A phenylalanine on a β-strand, flanked by isoleucines and a valine, marks a largely hydrophobic site on the target, a NUDIX domain-containing protein from a Chloroflexota bacterium. The binder is a helical minibinder of 67 residues, and every substitution is made in it. All structures and binding outcomes here are computer predictions, not measurements.

Target sequence: MTGGPGPESGLTPESPDGQAAGPAPRTRFGAYAVTLDEDGRILLCRLSADEVEAGAWTLPGGGVEFGEHPDEAVLRELEEEAGLTGRIDSVLGIFSRVYPRSRAAGGADMHFIGFLYRVATTGGELRDEVDGSTDTCAWFGPDELRSLRIVGVAHHAIELALPGAALPAAALPGPLA

Starting binder: ESIRTQLGKYILKYVEALDSGDAENPAQNITKESAKALVEFFADYIKDNGDDEDRELLERMREIVAR

Computed backbone of the complex, before any changes:
Amino acid sequence: MTGGPGPESGLTPESPDGQAAGPAPRTRFGAYAVTLDEDGRILLCRLSADEVEAGAWTLPGGGVEFGEHPDEAVLRELEEEAGLTGRIDSVLGIFSRVYPRSRAAGGADMHFIGFLYRVATTGGELRDEVDGSTDTCAWFGPDELRSLRIVGVAHHAIELALPGAALPAAALPGPLA
Amino acid sequence: ESIRTQLGKYILKYVEALDSGDAENPAQNITKESAKALVEFFADYIKDNGDDEDRELLERMREIVAR
Repeated sequence: MTGGPGPESGLTPESPDGQAAGPAPRTRFGAYAVTLDEDGRILLCRLSADEVEAGAWTLPGGGVEFGEHPDEAVLRELEEEAGLTGRIDSVLGIFSRVYPRSRAAGGADMHFIGFLYRVATTGGELRDEVDGSTDTCAWFGPDELRSLRIVGVAHHAIELALPGAALPAAALPGPLA
Repeated sequence: ESIRTQLGKYILKYVEALDSGDAENPAQNITKESAKALVEFFADYIKDNGDDEDRELLERMREIVAR
């Protein structure tokens, strides 16, 4: 990090609260799937023990890779995390959240932008990811969500796709899985 | 309507929320920098396969973020 001075630390322009003049904020893109079964249940994936919000539930999804389109990314993540193949039926919307540097990897504010898709399964069998950011996936009815800890991208996407669902009152502030 | 064009329409709606701050897209933390990043992302996304509608969406996005 920079050793530059802050305004509260005396003679240097570096921040006195220990926050050096850090890297500029970064925008990151992800893609996430709202996947419903025939009974209207939604597929969620649980963050693994190594994650900050371990045990919280998110959607199948993750970062868009270099050279990858977000519609490709969401289907890739669905297969990696849940073992299912899918087809995108529509775009639901966009999730946007700034994670301040105190919670962001790399010490810079991160602006996360998640593309949200409605996805239908086309094959595969539900399976747990090994050594991944998620450790299991499960189907939940829209009246079964209130007791879950749900991260912001999933909470927002469910509000869009299932406006009557019994969501917890507030989304958790991180992580993005 | 293609997934690409649908995404462009949502991106435009997101970018338009800069002016209102409280449109039907209640996405948190709408900033000029994130809108610019989305616009450049969309420009790259449509570069090989965009149609006239996609290019019109991009033009409108660019107009808004330049304000």

## Tyr10, Ala27 and Thr31

Once tyrosine 10 is changed to isoleucine, alanine 27 to tyrosine and threonine 31 to serine, the predicted interaction is severely undermined. In the first helix, Ile10 lacks the hydroxyl that bonds Tyr10 to the backbone of target Leu92. In the loop, Tyr27 reaches target Ile94, but Ser31 lets go of target His111, and binder Asn29 loses hydrogen bonds. No single substitution can be blamed, and the starting binder remains the best design so far.

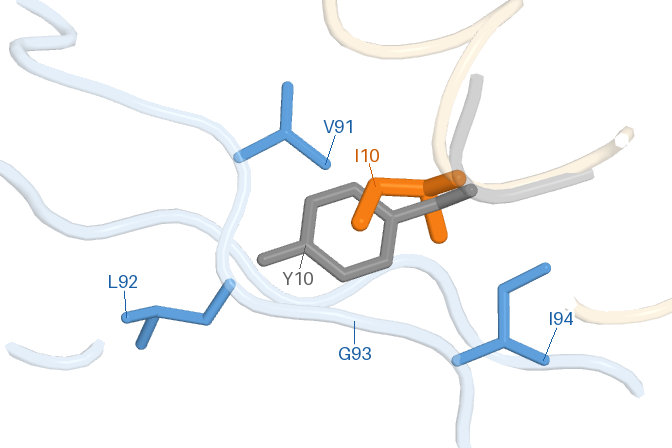
Tyrosine 10 to isoleucine beside target Val91, Leu92, Gly93 and Ile94, with the old side chain gray, the new one orange and target residues blue. Throughout, dashed lines are the polar contacts of just the one model drawn; the discussion ignores those that don't recur across predictions.

## Leu7

Leucine 7 to tyrosine likely disfavors complex formation strongly. Leu7, in the first helix, rests on target Val91 and Phe115. Tyrosine keeps both and hydrogen-bonds to target Tyr117, but binder Ile3 loses its own contact there. The larger ring may crowd its neighbor.

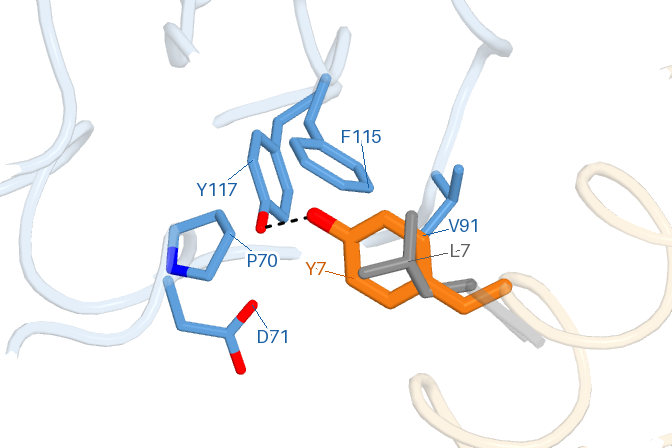
Leucine 7 to tyrosine near target Val91, Phe115 and Tyr117.

## Ile3

The binder is altered by isoleucine 3 to methionine. Its predicted grip is thereby loosened greatly. Both side chains touch target Ile88, Ser90 and Tyr117, so the contacts offer no explanation. The stiffer, branched isoleucine may simply fit better.

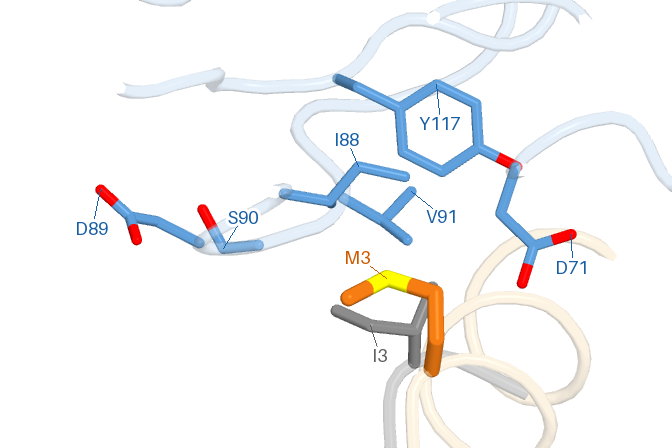
Isoleucine 3 to methionine near target Ile88, Ser90 and Tyr117.

## Phe41

With phenylalanine 41 to tyrosine, predicted affinity stays about where it was. Either ring lies between the second helix and target Phe29, Pro70 and Phe115. The hydroxyl seems tolerated but finds no partner, and Phe41 is retained.

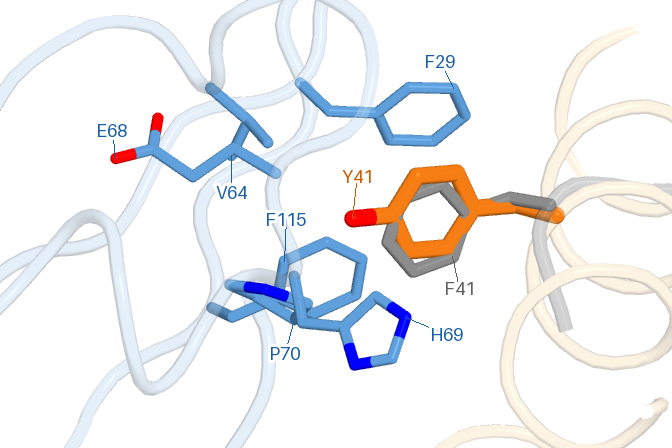
Phenylalanine 41 to tyrosine near target Phe29, Pro70 and Phe115.

## Leu7, Asn25 and Asn29

Once leucine 7 becomes phenylalanine, asparagine 25 aspartate and asparagine 29 tyrosine, the modelled interaction is badly undermined. Phe7 reaches target Tyr117, and binder Ile3 again loses it. Asp25 gives up a faint touch on target His156. Tyr29 bonds through its backbone to target Ser96, but lacks the asparagine's contacts with target Arg97, Val98 and His111.

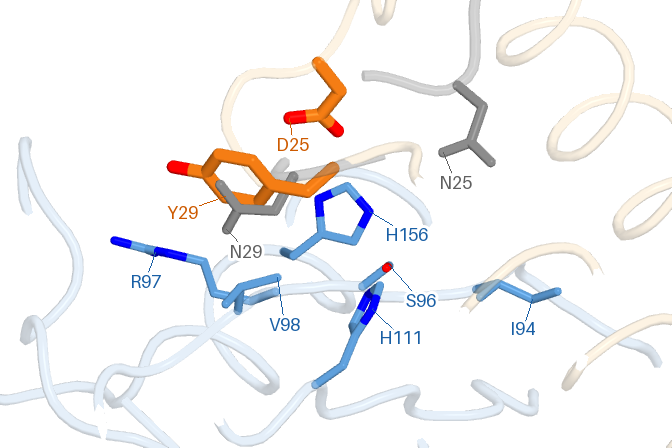
Asparagine 29 to tyrosine and asparagine 25 to aspartate, with target Ser96, Arg97, Val98, His111 and His156.

## Leu7, Tyr10 and Tyr45

Combining leucine 7 to phenylalanine, tyrosine 10 to lysine and tyrosine 45 to asparagine likely disfavors complex formation by a wide margin. Phe7 leaves target Val91 for Pro70 and Tyr117, once more at binder Ile3's expense. Lys10 drops target Leu92 and Ile94. In the second helix, the short Asn45 bonds to target His69 but misses the tyrosine's other partners, Pro70 and Asp71. Any of these changes could contribute.

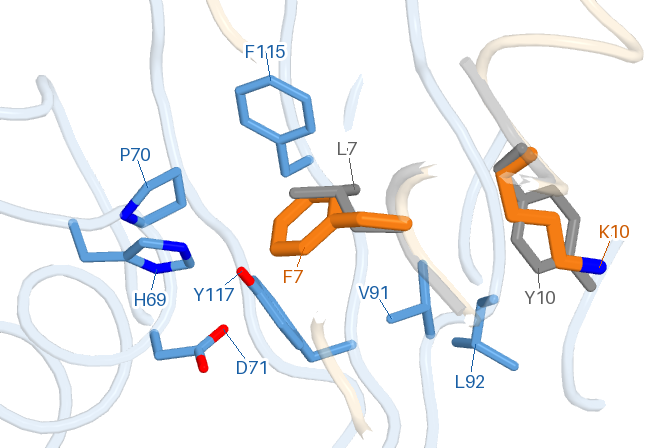
Leucine 7 to phenylalanine and tyrosine 10 to lysine, with target Pro70, Val91, Leu92, Phe115 and Tyr117.

## Ile3, Tyr14 and Phe41

The binder is altered by isoleucine 3 to valine, tyrosine 14 to isoleucine and phenylalanine 41 to leucine. Its computed grip is thereby much loosened. Val3 no longer reaches target Ser90, and Ile14 cannot make the tyrosine's hydrogen bond to target Ser96, although Leu41 keeps the phenylalanine's partners. Binder Leu7 and Tyr10 also lose target Val91, suggesting that the first helix sits less snugly.

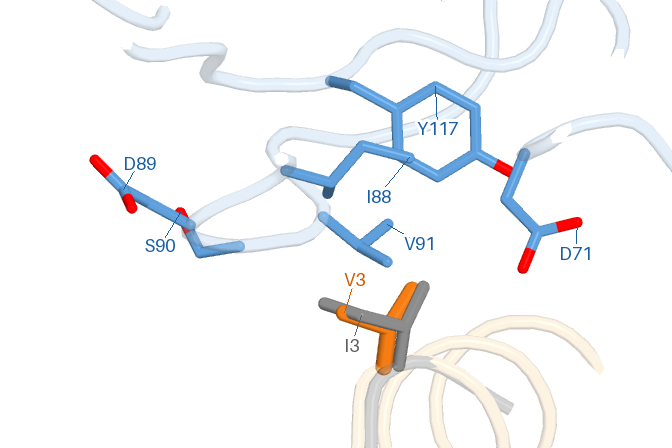
Isoleucine 3 to valine near target Ile88, Ser90 and Tyr117.

## Asn25

With asparagine 25 to aspartate alone, predicted affinity is essentially unchanged. This loop position only grazes target His156, so losing that contact appears to cost little. The earlier mutant containing Asp25 therefore probably suffered from Phe7, Tyr29 or both. The starting binder is still the best design so far.

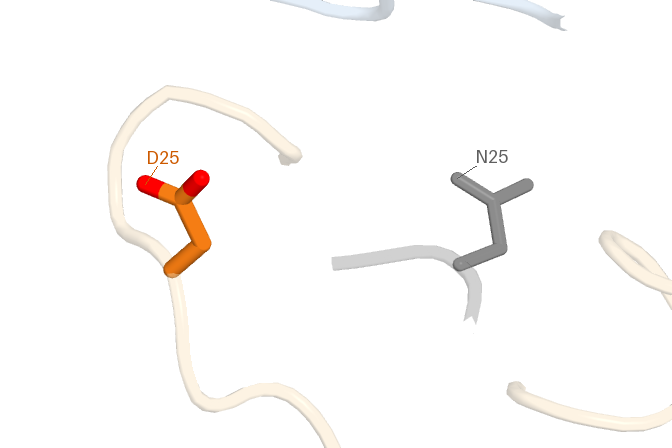
Asparagine 25 to aspartate, with the old binder laid onto the new pose and no target residue close enough to draw.

## Gln28, Ala37 and Phe41

Once glutamine 28 becomes asparagine, alanine 37 lysine and phenylalanine 41 aspartate, the predicted interaction is drastically undermined. The mutant has no reliable docked arrangement, so only the old contacts offer clues. Gln28 brushes target Ser96 and Arg97, Ala37 meets target Thr27, and Phe41 lies among hydrophobic side chains. Burying aspartate there would plausibly be costly, though its effect is not isolated.

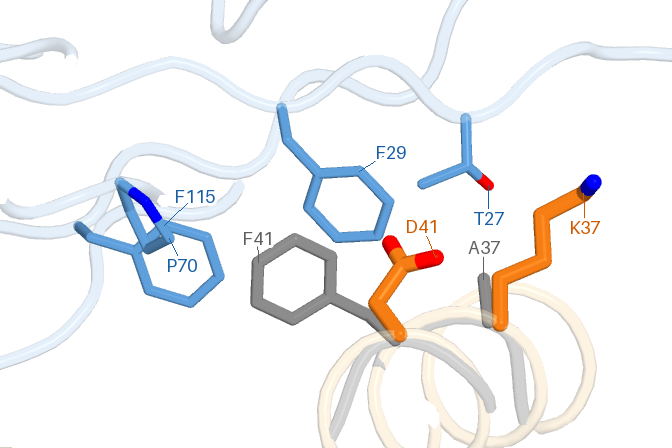
Phenylalanine 41 to aspartate and alanine 37 to lysine, laid onto the earlier pose beside target Thr27, Phe29, Pro70 and Phe115.

## Ile11

Isoleucine 11 to lysine likely disfavors complex formation heavily, and the mutant cannot be placed with confidence. Ile11 extends from the first helix onto target Ile94, a nonpolar setting that presumably offers a charge little compensation for lost water.

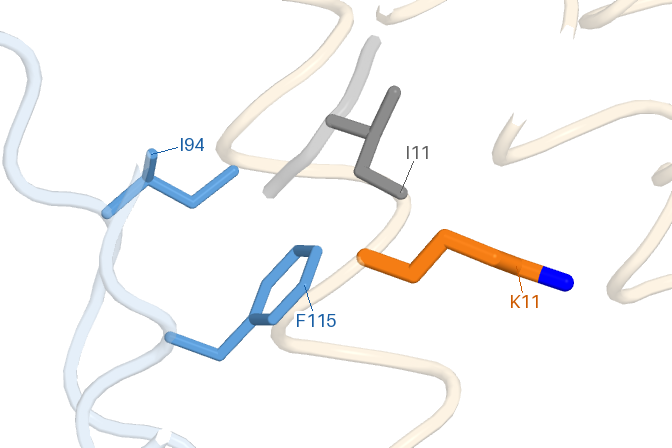
Isoleucine 11 to lysine, laid onto the earlier pose near target Ile94 and Phe115.

## Ile11, Asn29 and Leu38

The binder is altered by isoleucine 11 to leucine, asparagine 29 to leucine and leucine 38 to tyrosine. Its predicted grip is thereby loosened sharply, leaving the pose uncertain. Leu11 changes the shape presented to target Ile94, and Leu29 has no side-chain donor for the backbone of target Val98. Tyr38 may be too bulky for the leucine's place against target Phe29, Ile113 and Phe115.

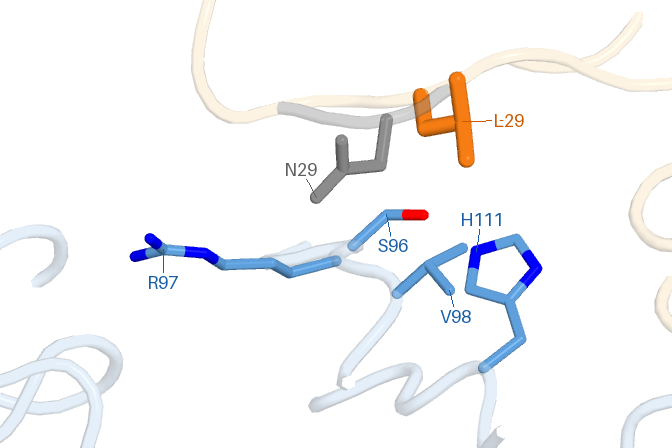
Asparagine 29 to leucine near target Ser96, Arg97, Val98 and His111.

## Gln6

With glutamine 6 to tyrosine, predicted affinity falls steeply, and no dependable pose emerges. Gln6, in the first helix, lies against target Ser90 and Val91 and hydrogen-bonds to the latter's backbone. A rigid ring probably cannot reproduce the amide's geometry.

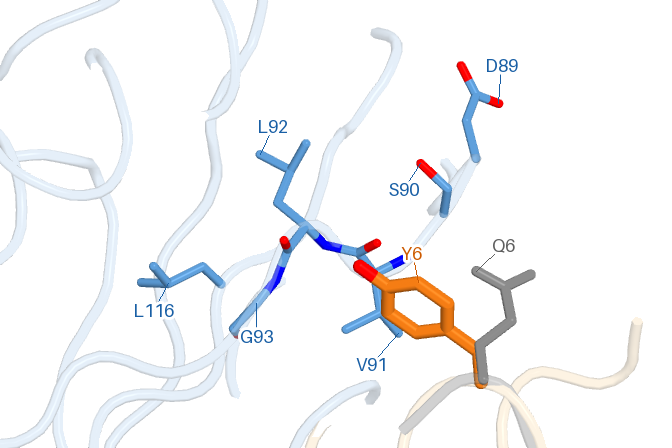
Glutamine 6 to tyrosine, laid onto the earlier pose near target Ser90, Val91 and Leu92.

## Gln28, Lys32 and Leu38

Once glutamine 28 becomes leucine, lysine 32 arginine and leucine 38 alanine, the predicted interaction is strengthened. Where Gln28 merely brushes the target, the backbone of Leu28 bonds to target Ser96. Neither residue at position 32 makes steady contact. Ala38 gives up most of the leucine's packing, perhaps letting the binder settle differently. Credit belongs to the set, which is carried forward as the best design so far.

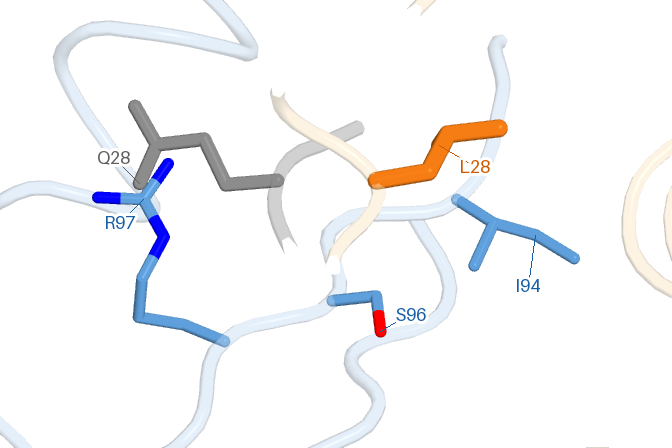
Glutamine 28 to leucine near target Ile94, Ser96 and Arg97.

## Ile3 revisited

On this new background, isoleucine 3 to phenylalanine likely disfavors complex formation strongly. The ring keeps target Ile88 but trades Ser90 and Tyr117 for Asp71, while binder Gln6 also loses target Ser90. Together with the methionine and valine mutants, this suggests a niche shaped for isoleucine, which is retained.

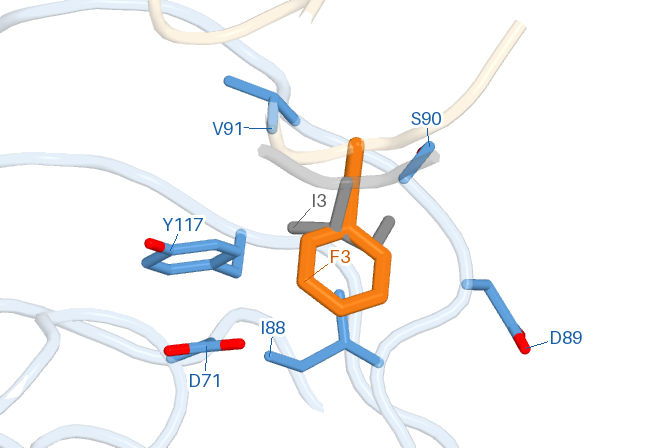
Isoleucine 3 to phenylalanine near target Asp71, Ile88, Ser90 and Tyr117.

## Asn29

The binder is altered by asparagine 29 to glutamate. Its predicted grip is thereby tightened. In the best design so far, Asn29 holds only target Arg97 and His111. Glu29 keeps both, bonds through its backbone to target Ser96, and reaches the backbone of target Val98 with its side chain. Binder Ala27 also gains target Phe95, His156 and a backbone bond with Ser96. The longer polar side chain seems to seat the loop along the strand, and it is kept.

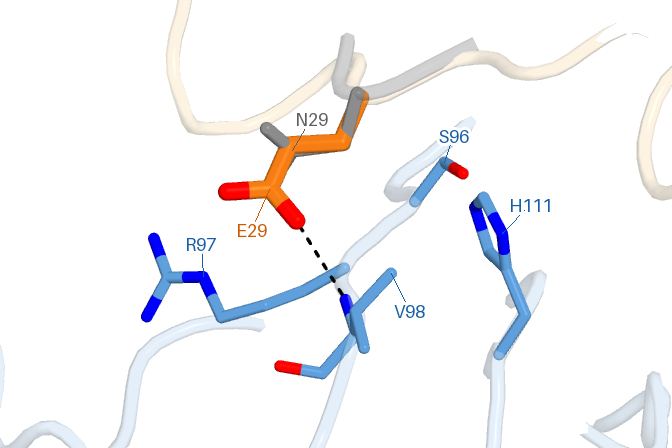
Asparagine 29 to glutamate near target Ser96, Arg97, Val98 and His111.

## What the target asks of a binder

The best design overall carries Leu28, Glu29, Arg32 and Ala38, and is predicted to bind far better than the starting binder.

Final binder: ESIRTQLGKYILKYVEALDSGDAENPALEITRESAKAAVEFFADYIKDNGDDEDRELLERMREIVAR

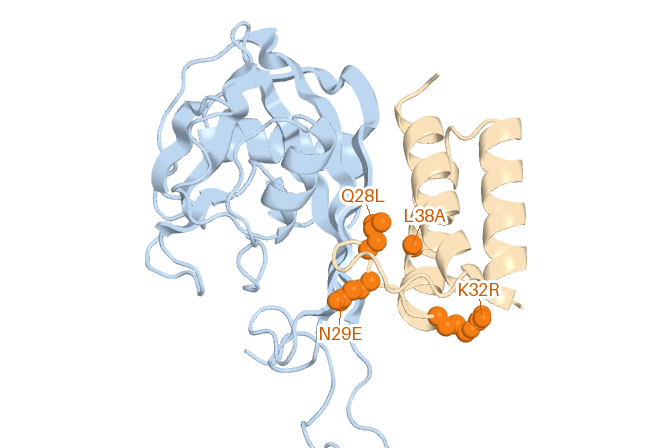
The final complex, with the target pale blue, the binder pale orange and side chains that differ from the start as orange spheres.

In the binder's first helix, the predictions favor aliphatic Ile3, Leu7 and Ile11 against the target's sheet, and Gln6 bonded to its backbone. In the loop, they favor backbone pairing with target Ser96 and a glutamate at position 29 that reaches target Val98. The second helix can offer either phenylalanine or tyrosine at position 41, and needs no large side chain at 38. Binder Tyr10, Tyr14 and Tyr45 combine packing with hydrogen bonds to target Leu92, Ser96 and Asp71, respectively, and seem worth keeping, although none is tested alone.

The predictions discourage rings at binder positions 3, 6 and 7, methionine at 3, and charge at 11 and probably 41. An added hydrogen bond appears to be a poor bargain when it unsettles the packing next door.